The binder, a nanobody, covered a surface of ribosome-binding factor A from Spirochaetota made up of a helix rich in basic residues, a loop bearing a phenylalanine, and the neighboring strand and leucines. Every structure and binding outcome described here was computed rather than measured.

Target sequence: MNSSLRRQRLNRLICIEISKLLQKDLKDPRFDGEFITITRAEIKDDQKNADVFFTVLDHKKKKKIAEAFNSASAFIMRRLADVIKIRYIPVLHFFYDHDLKEADRIVDIINKEAKG

Starting nanobody: DVQLVESGGGLVQAGGSLRLSCAASGFTDDTYALYWGRQAPGKGREWVSGIQWIKGTTAYASSVKGRFTISRDNAKNTLYLQMNNLKPEDTALYYCVKPDPGDGPLRAFTDDSNYWGQGTQVTVSS

Modelled complex:
């Protein structure tokens, strides 16, 4: 398996496993009642760090949710270590996914023009 | 494979109510949410409502909040949409969607690998 495909699989697996934790195991009250999606993960070239991106439907909560994720990062890394069989779990950094919001804004513009 | 079958659509006068059902089967361990979406003639697809399957958190598009209620019956693997105070602008083909992991409300309605049904028509007359 080439390194690009392996990285893509790891990025996807990280997203899936964090999404599972969010549904069941992450107990921080800042997550309660918020509709949160883990959109992507990117293991950095140093393979020691990974960026994890999320959205929250109430975008006013993005800072609060980022803080909650970052406070839970050590717990999340331990749970990833149980599931993902790699030598070193990268340090996780959580960010709001601004690129996804821009794409959504473009779709809204197209829909308004179709209505005329 | 995931299968989604919608029912409960029909013709209704403005101010009326309908209850849509989505019978779902073939869920995998990557099923985190189910959504209702709709598409009116000549318009793009629109996310209407979602529910996180395990946690039960619900969310609504601003155009339907307070009028529509999403719910689920996990024993029957069935998703519901109760639609009250219907308006002519609610006229659309309604469908349920199992989004891919990573697809939030606004990305789940691209022409991609998401699972969705054939839909059920809702028509609201004046």
């Amino acid at each position: 398996m080439n390194s690009s495909l392996r990285r893509q699989r790891l990025n996807r697996l990280i997203c899936i496993e964090i999404s599972k934790l969010l549904q069941k195991d992450l107990k921080d009250p800042r997550f309660d009642g918020e509709f949160i999606t883990i959109t992507r993960a990117e293991i950095k070239d140093d393979q020691k760090n990974a960026d994890v991106f999320f959205t929250v439907l109430d975008h006013k909560k993005k800072k609060k949710i980022a803080e909650a994720f970052n406070s839970a990062s050590a717990f999340i890394m331990r749970r990833l270590a149980d599931v993902i069989k790699i030598r070193y779990i990268p340090v996780l950094h959580f960010f709001y996914d601004h690129d996804l919001k821009e794409a959504d804004r473009i779709v809204d513009i197209i829909n308004k023009e179709a209505k005329g | 494979d995931v299968q989604l079958v919608e029912s409960g659509g029909g013709l209704v006068q403005a101010g009326g109510s309908l209850r849509l059902s989505c019978a779902a089967s073939g869920f995998t361990d990557d099923t985190y949410a189910l959504y209702w979406g709709r598409q009116a003639p000549g318009k793009g697809r629109e996310w209407v409502s979602g529910i996180q399957w395990i946690k039960g958190t619900t969310a609504y598009a601003s155009s339907v909040k307070g009028r529509f209620t999403i719910s689920r019956d996990n024993a029957k693997n069935t998703l519901y949409l109760q639609m009250n105070n219907l308006k002519p602008e609610d006229t659309a083909l309604y469908y349920c969607v199992k989004p891919d992991p990573g697809d939030g409300p606004l990305r789940a309605f691209t022409d991609d690998s998401n699972y969705w049904g054939q839909g059920t028509q809702v028509t609201v007359s004046s």

Residues were numbered sequentially along each chain, not by an antibody scheme. At the start, the binder's CDR1 lay against the target helix at I16, S19 and K20, while CDR2 spanned target Q23, K24, G33 and F35. CDR3 reached target I16, L57 and L100. Each step edited the incumbent, the best design up to that point.

## Step 1: Y32F and Q52W

Y32F in CDR1 and Q52W in CDR2 were together predicted to bind better, and the variant became the incumbent. W52 kept glutamine's contacts with target Q23 and F35 and extended to the hydrophobic L22 and I36. Position 32 traded a hydrogen bond to the target's I16 backbone, and contact with S19 and K20, for a backbone hydrogen bond to Q23. Binder D30 gained a salt bridge with target K24. This step alone could not apportion the credit.

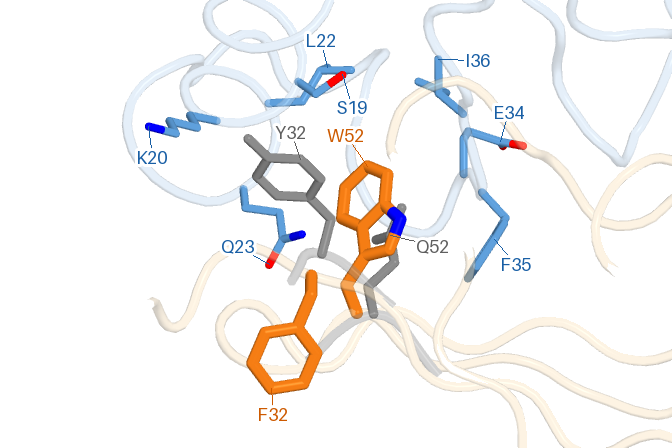
Q52W and Y32F near target S19, K20, L22, Q23, F35 and I36, with old side chains gray, new ones orange and target residues blue. Here and below, any dashes link polar atoms that lie close in one sampled model; the text goes by what most predictions agree on, which may be fewer bonds.

## Step 2: A59V

A59V in CDR2 scored below the incumbent. Valine kept alanine's contact with target F35 and added L57, but CDR1 rearranged: F32 gained helix contacts while D30 and T31 let go of the target's lysines. The extra hydrophobic contact apparently did not repay the cost of accommodating a branched side chain.

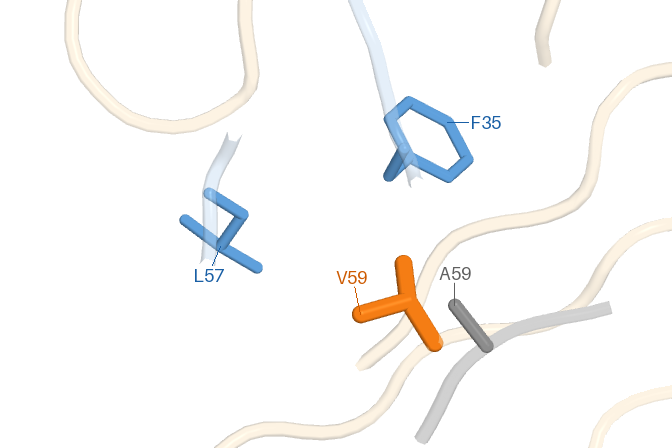
A59V beside target F35 and L57.

## Step 3: T57K and D103G

The calculation strongly disfavored T57K in CDR2 combined with D103G in CDR3. T57 had rested against target G33, and D103 had only grazed target T37. The variant could not be placed reliably on the target, leaving no new contacts to explain the drop.

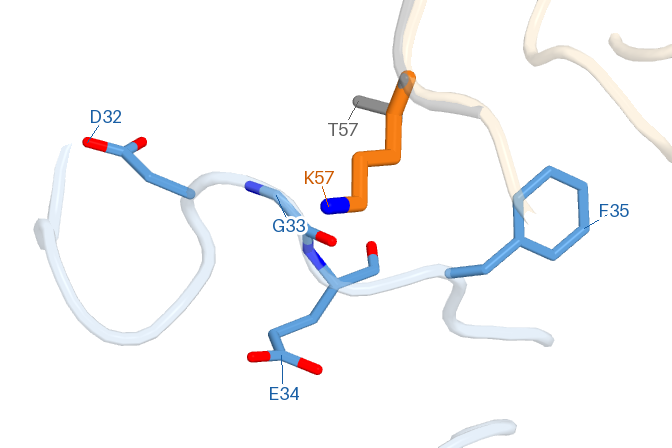
T57K, overlaid on the earlier design's pose, near target D32, G33, E34 and F35.

## Step 4: F32Y and G104L

With F32Y in CDR1 and G104L in CDR3, the nanobody was predicted to bind far worse. F32 had made a backbone hydrogen bond to target Q23, and G104 had brushed target T37; no dependable pose emerged after the edits. Since the starting design had accommodated tyrosine, leucine was the likelier culprit, perhaps by crowding or stiffening its loop.

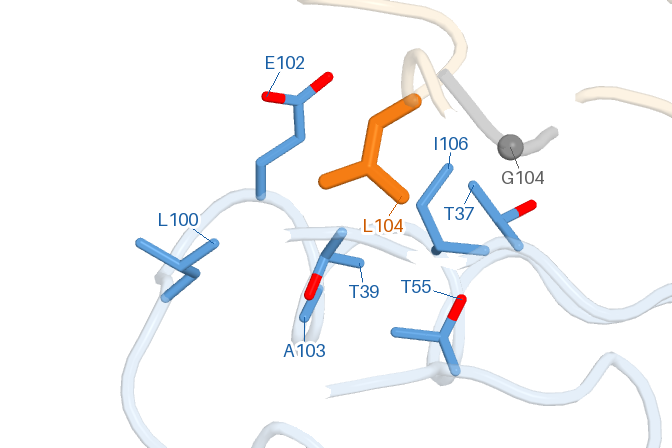
G104L near target T37, T39, L100 and A103.

## Step 5: T57F

T57F in CDR2 was disfavored by the calculation. The ring retained threonine's contact with target G33 and reached D32, but a glycine and an aspartate probably offered it little hydrophobic surface. Binder F32 also gained helix contacts while D30 and T31 lost theirs with the target's lysines.

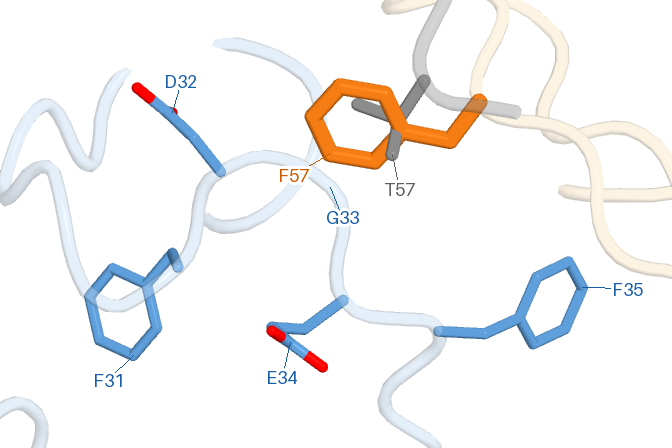
T57F beside the target stretch from F31 to F35.

## Step 6: T57L and R107Y

The pairing of T57L in CDR2 with R107Y in CDR3 scored below the incumbent. Leucine added target F35 to the existing G33 contact, and tyrosine lay against target L100 as arginine had. Binder D30 switched its salt bridge from target K24 to R12, and binder T31 lost its lysine contacts. These mixed changes did not single out a cause.

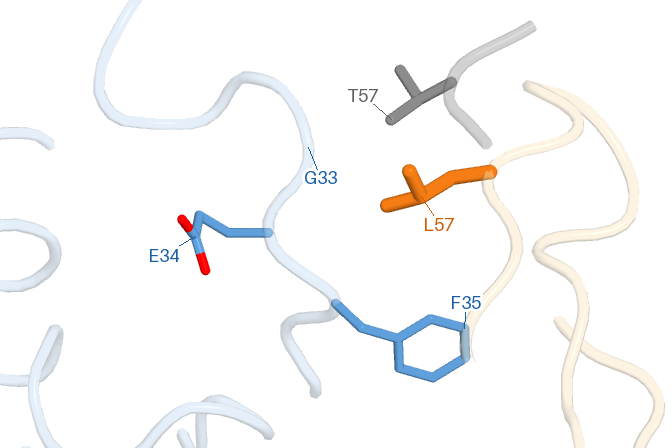
T57L near target G33, E34 and F35.

## Step 7: P101R and G104N

Two CDR3 edits, P101R and G104N, gave a variant predicted to bind worse. Arginine preserved proline's contact with target I16 but brought a positive charge close to target R12. Repulsion was a plausible explanation, although N104, which now touched target L100, could also have contributed.

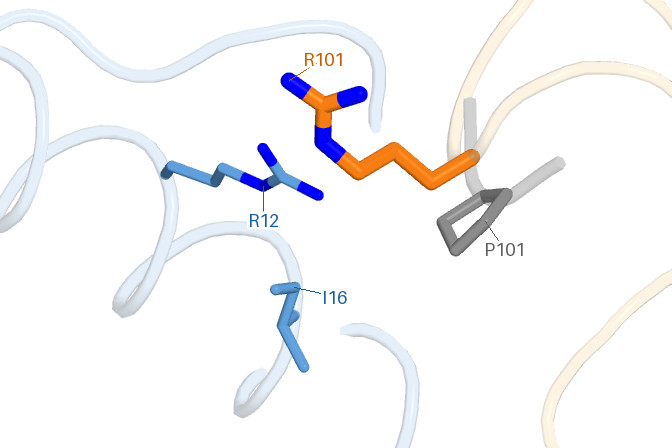
P101R beside target R12 and I16.

## Step 8: G50T and R107F

G50T in CDR2 with R107F in CDR3 scored far below the incumbent. Beforehand, G50 had been at the edge of contact with target F35, and R107 had leaned on target L100. The variant yielded no trustworthy complex, so the effects of filling the glycine site and removing a charge remained unresolved.

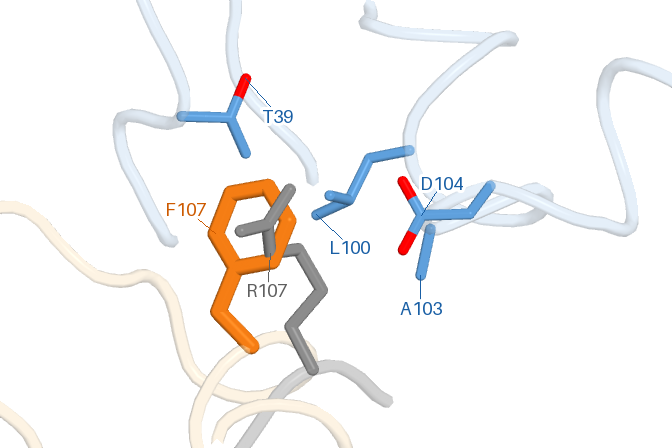
R107F, superimposed on the earlier design's pose, near target T39, L100, A103 and D104.

## Step 9: T31Q

The calculation disfavored T31Q in CDR1. Threonine had sat against target K20 and K24, whereas glutamine found no stable partner, although binder I54 picked up K24. The longer, more flexible side chain seemed less suited to that part of the helix.

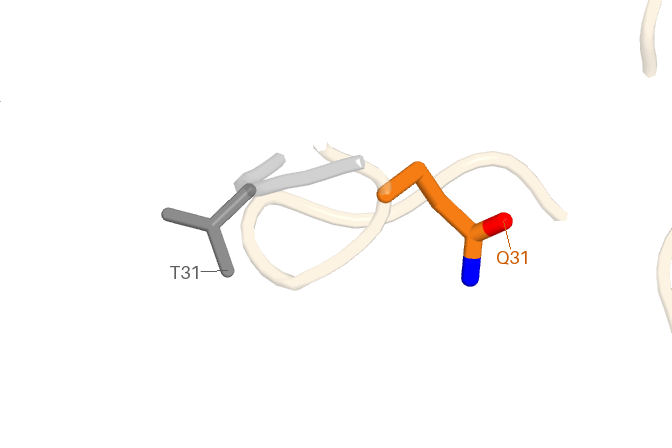
T31Q, with the old binder laid onto the new pose and no target residue near enough to draw.

## Step 10: W52G and G102F

W52G in CDR2 and G102F in CDR3 together scored about level with the incumbent and were not kept. Removing tryptophan gave up target L22, Q23 and I36 and nearly all contact with F35. Meanwhile, F102 settled against target R12, C15, I16 and T39, where glycine had hardly reached the surface. A gain in one loop may have offset a loss in the other, but neither edit was tested alone.

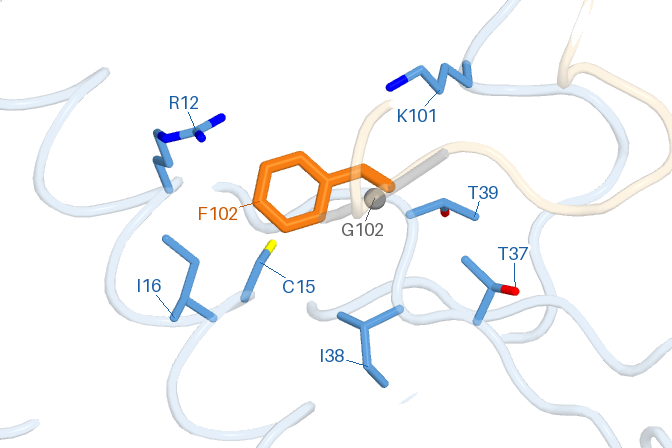
G102F among target R12, C15, I16 and T39.

## Step 11: G50F and T110Q

The variant carrying G50F in CDR2 and T110Q in CDR3 was predicted to bind far worse. The original residues had only skimmed target F35 and R105, respectively, and the new complex was too uncertain to interpret. Taken with step 8, this suggested little room for a side chain at position 50, though both steps included a second edit.

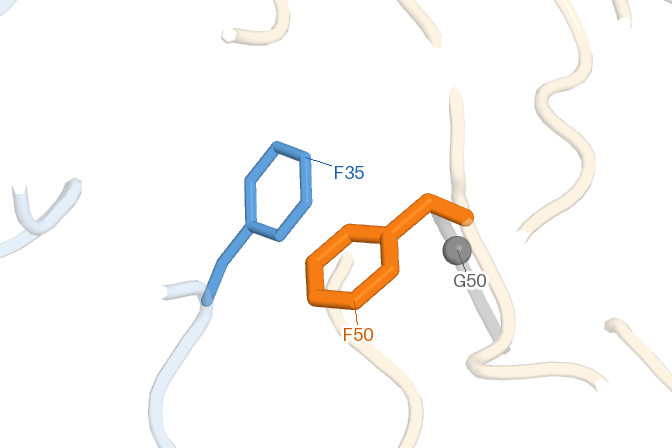
G50F next to target F35.

## Step 12: T58G and P105Q

T58G in CDR2 plus P105Q in CDR3 was strongly disfavored. T58 had made marginal contact with target F35, while P105 had rested on target L57. Replacing a rigid, nonpolar ring with glutamine may have loosened CDR3, but no reliable pose was available to support that reading.

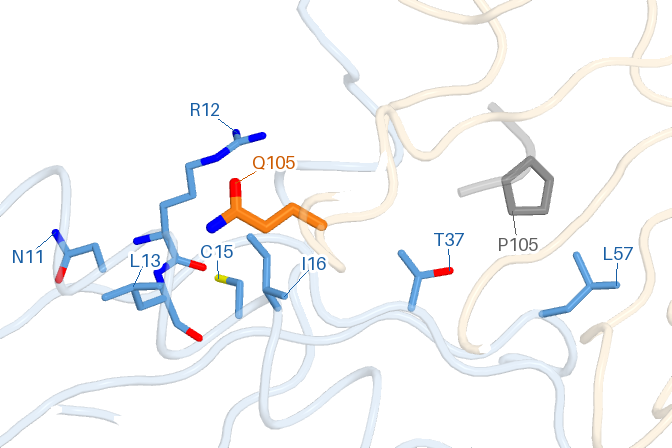
P105Q, overlaid on the earlier design's pose, with target residues including R12, I16, T37 and L57.

## Step 13: W52Q

The CDR2 reversion W52Q was favored by the calculation and gave a new incumbent. Glutamine gave up tryptophan's broader packing but stayed against target F35 and hydrogen-bonded to the I36 backbone, a suitable partner for an amide. Binder F32 gained target S19 and K20, while binder D30 and T31 lost their lysine contacts. Only Y32F now distinguished the incumbent from the start, so that edit accounted for the predicted gain in step 1.

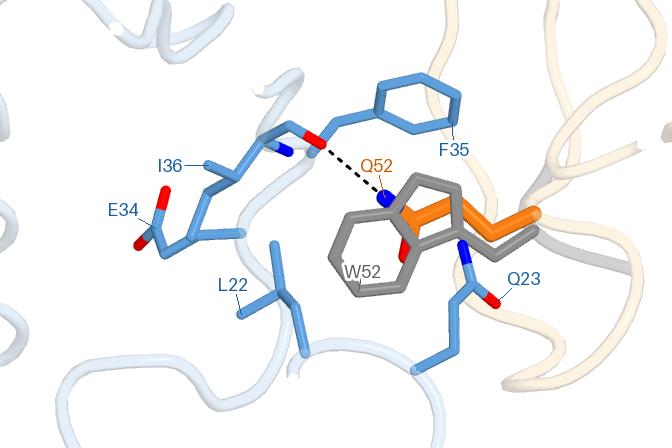
W52Q near target L22, Q23, F35 and I36.

## Step 14: Q52W and P105V

Q52W in CDR2, this time with P105V in CDR3, scored far below the incumbent. Tryptophan retained the target F35 contact and I36 hydrogen bond and added Q23, but valine lost proline's hold on target F35 and L57. The pose shifted, and binder D29 lost its salt bridge with target K20. Because tryptophan alone had carried a smaller penalty, losing the proline probably deepened the drop.

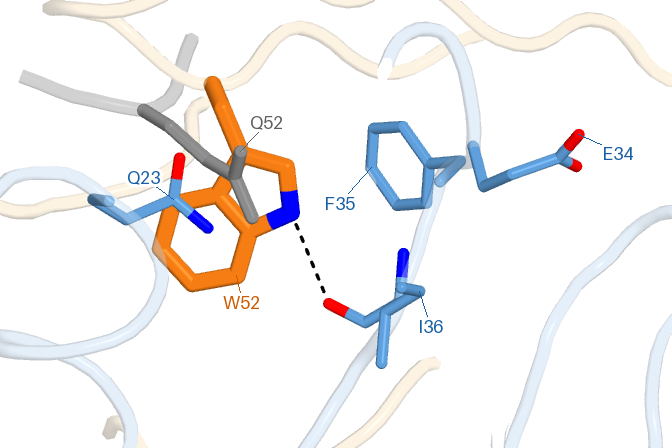
Q52W beside target Q23, E34, F35 and I36.

## Step 15: F32L and W53Y

With F32L in CDR1 and W53Y in CDR2, the design was predicted to bind better, and both edits were kept. Leucine retained target S19 and the backbone hydrogen bond to Q23 but shed phenylalanine's other helix contacts. Position 53 only grazed target Q23 before and after. Binder Q52, I54 and P101 gained target Q23, K20 and R12, respectively. Smaller side chains may have let the loops seat more closely, though neither edit was isolated.

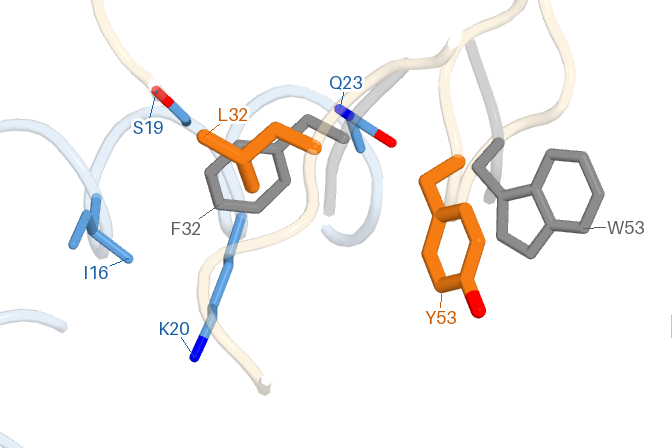
F32L and W53Y near target I16, S19, K20 and Q23.

## The resulting design

The step 15 variant was the best overall and was predicted to bind far better than the start, from which it differed by Y32L and W53Y.

Final nanobody: DVQLVESGGGLVQAGGSLRLSCAASGFTDDTLALYWGRQAPGKGREWVSGIQYIKGTTAYASSVKGRFTISRDNAKNTLYLQMNNLKPEDTALYYCVKPDPGDGPLRAFTDDSNYWGQGTQVTVSS

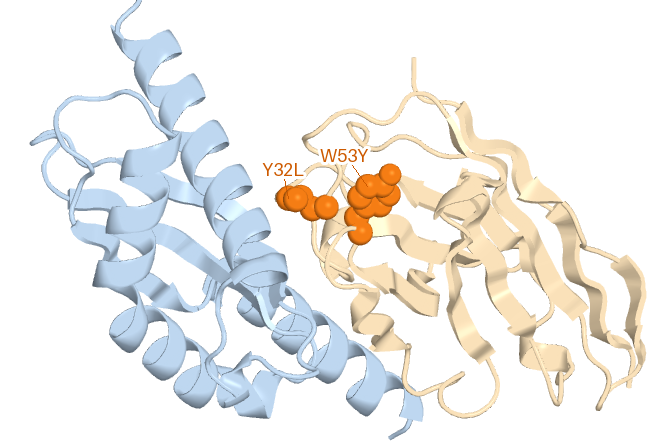
The whole final complex, with the target pale blue, the binder pale orange and the Y32L and W53Y side chains as orange spheres.

Along the target's basic helix, the predictions favored acidic and modestly sized nonpolar partners. In the confidently modelled final interface, binder D30 and D100 formed salt bridges with target R12, and binder P101 covered target R12 and I16. Binder L32 lay on target S19 and binder I54 on target K20, Q23 and K24, and both joined K55 in making backbone hydrogen bonds to that glutamine. At the hydrophobic patch, binder Y35, Q52, A59 and P105 surrounded target F35, while binder W47 and P105 met target L57.

On the binder, the calculation preferred phenylalanine over tyrosine at 32, and leucine further still when paired with Y53. It also favored glutamine over tryptophan at 52, threonine at 31 and 57, and alanine at 59. Paired edits argued, less firmly, for preserving G50, G104 and P105 and avoiding positive charge near target R12. Above all, the predictions favored keeping CDR2 compact around target F35, where larger side chains added contacts without improving modelled binding.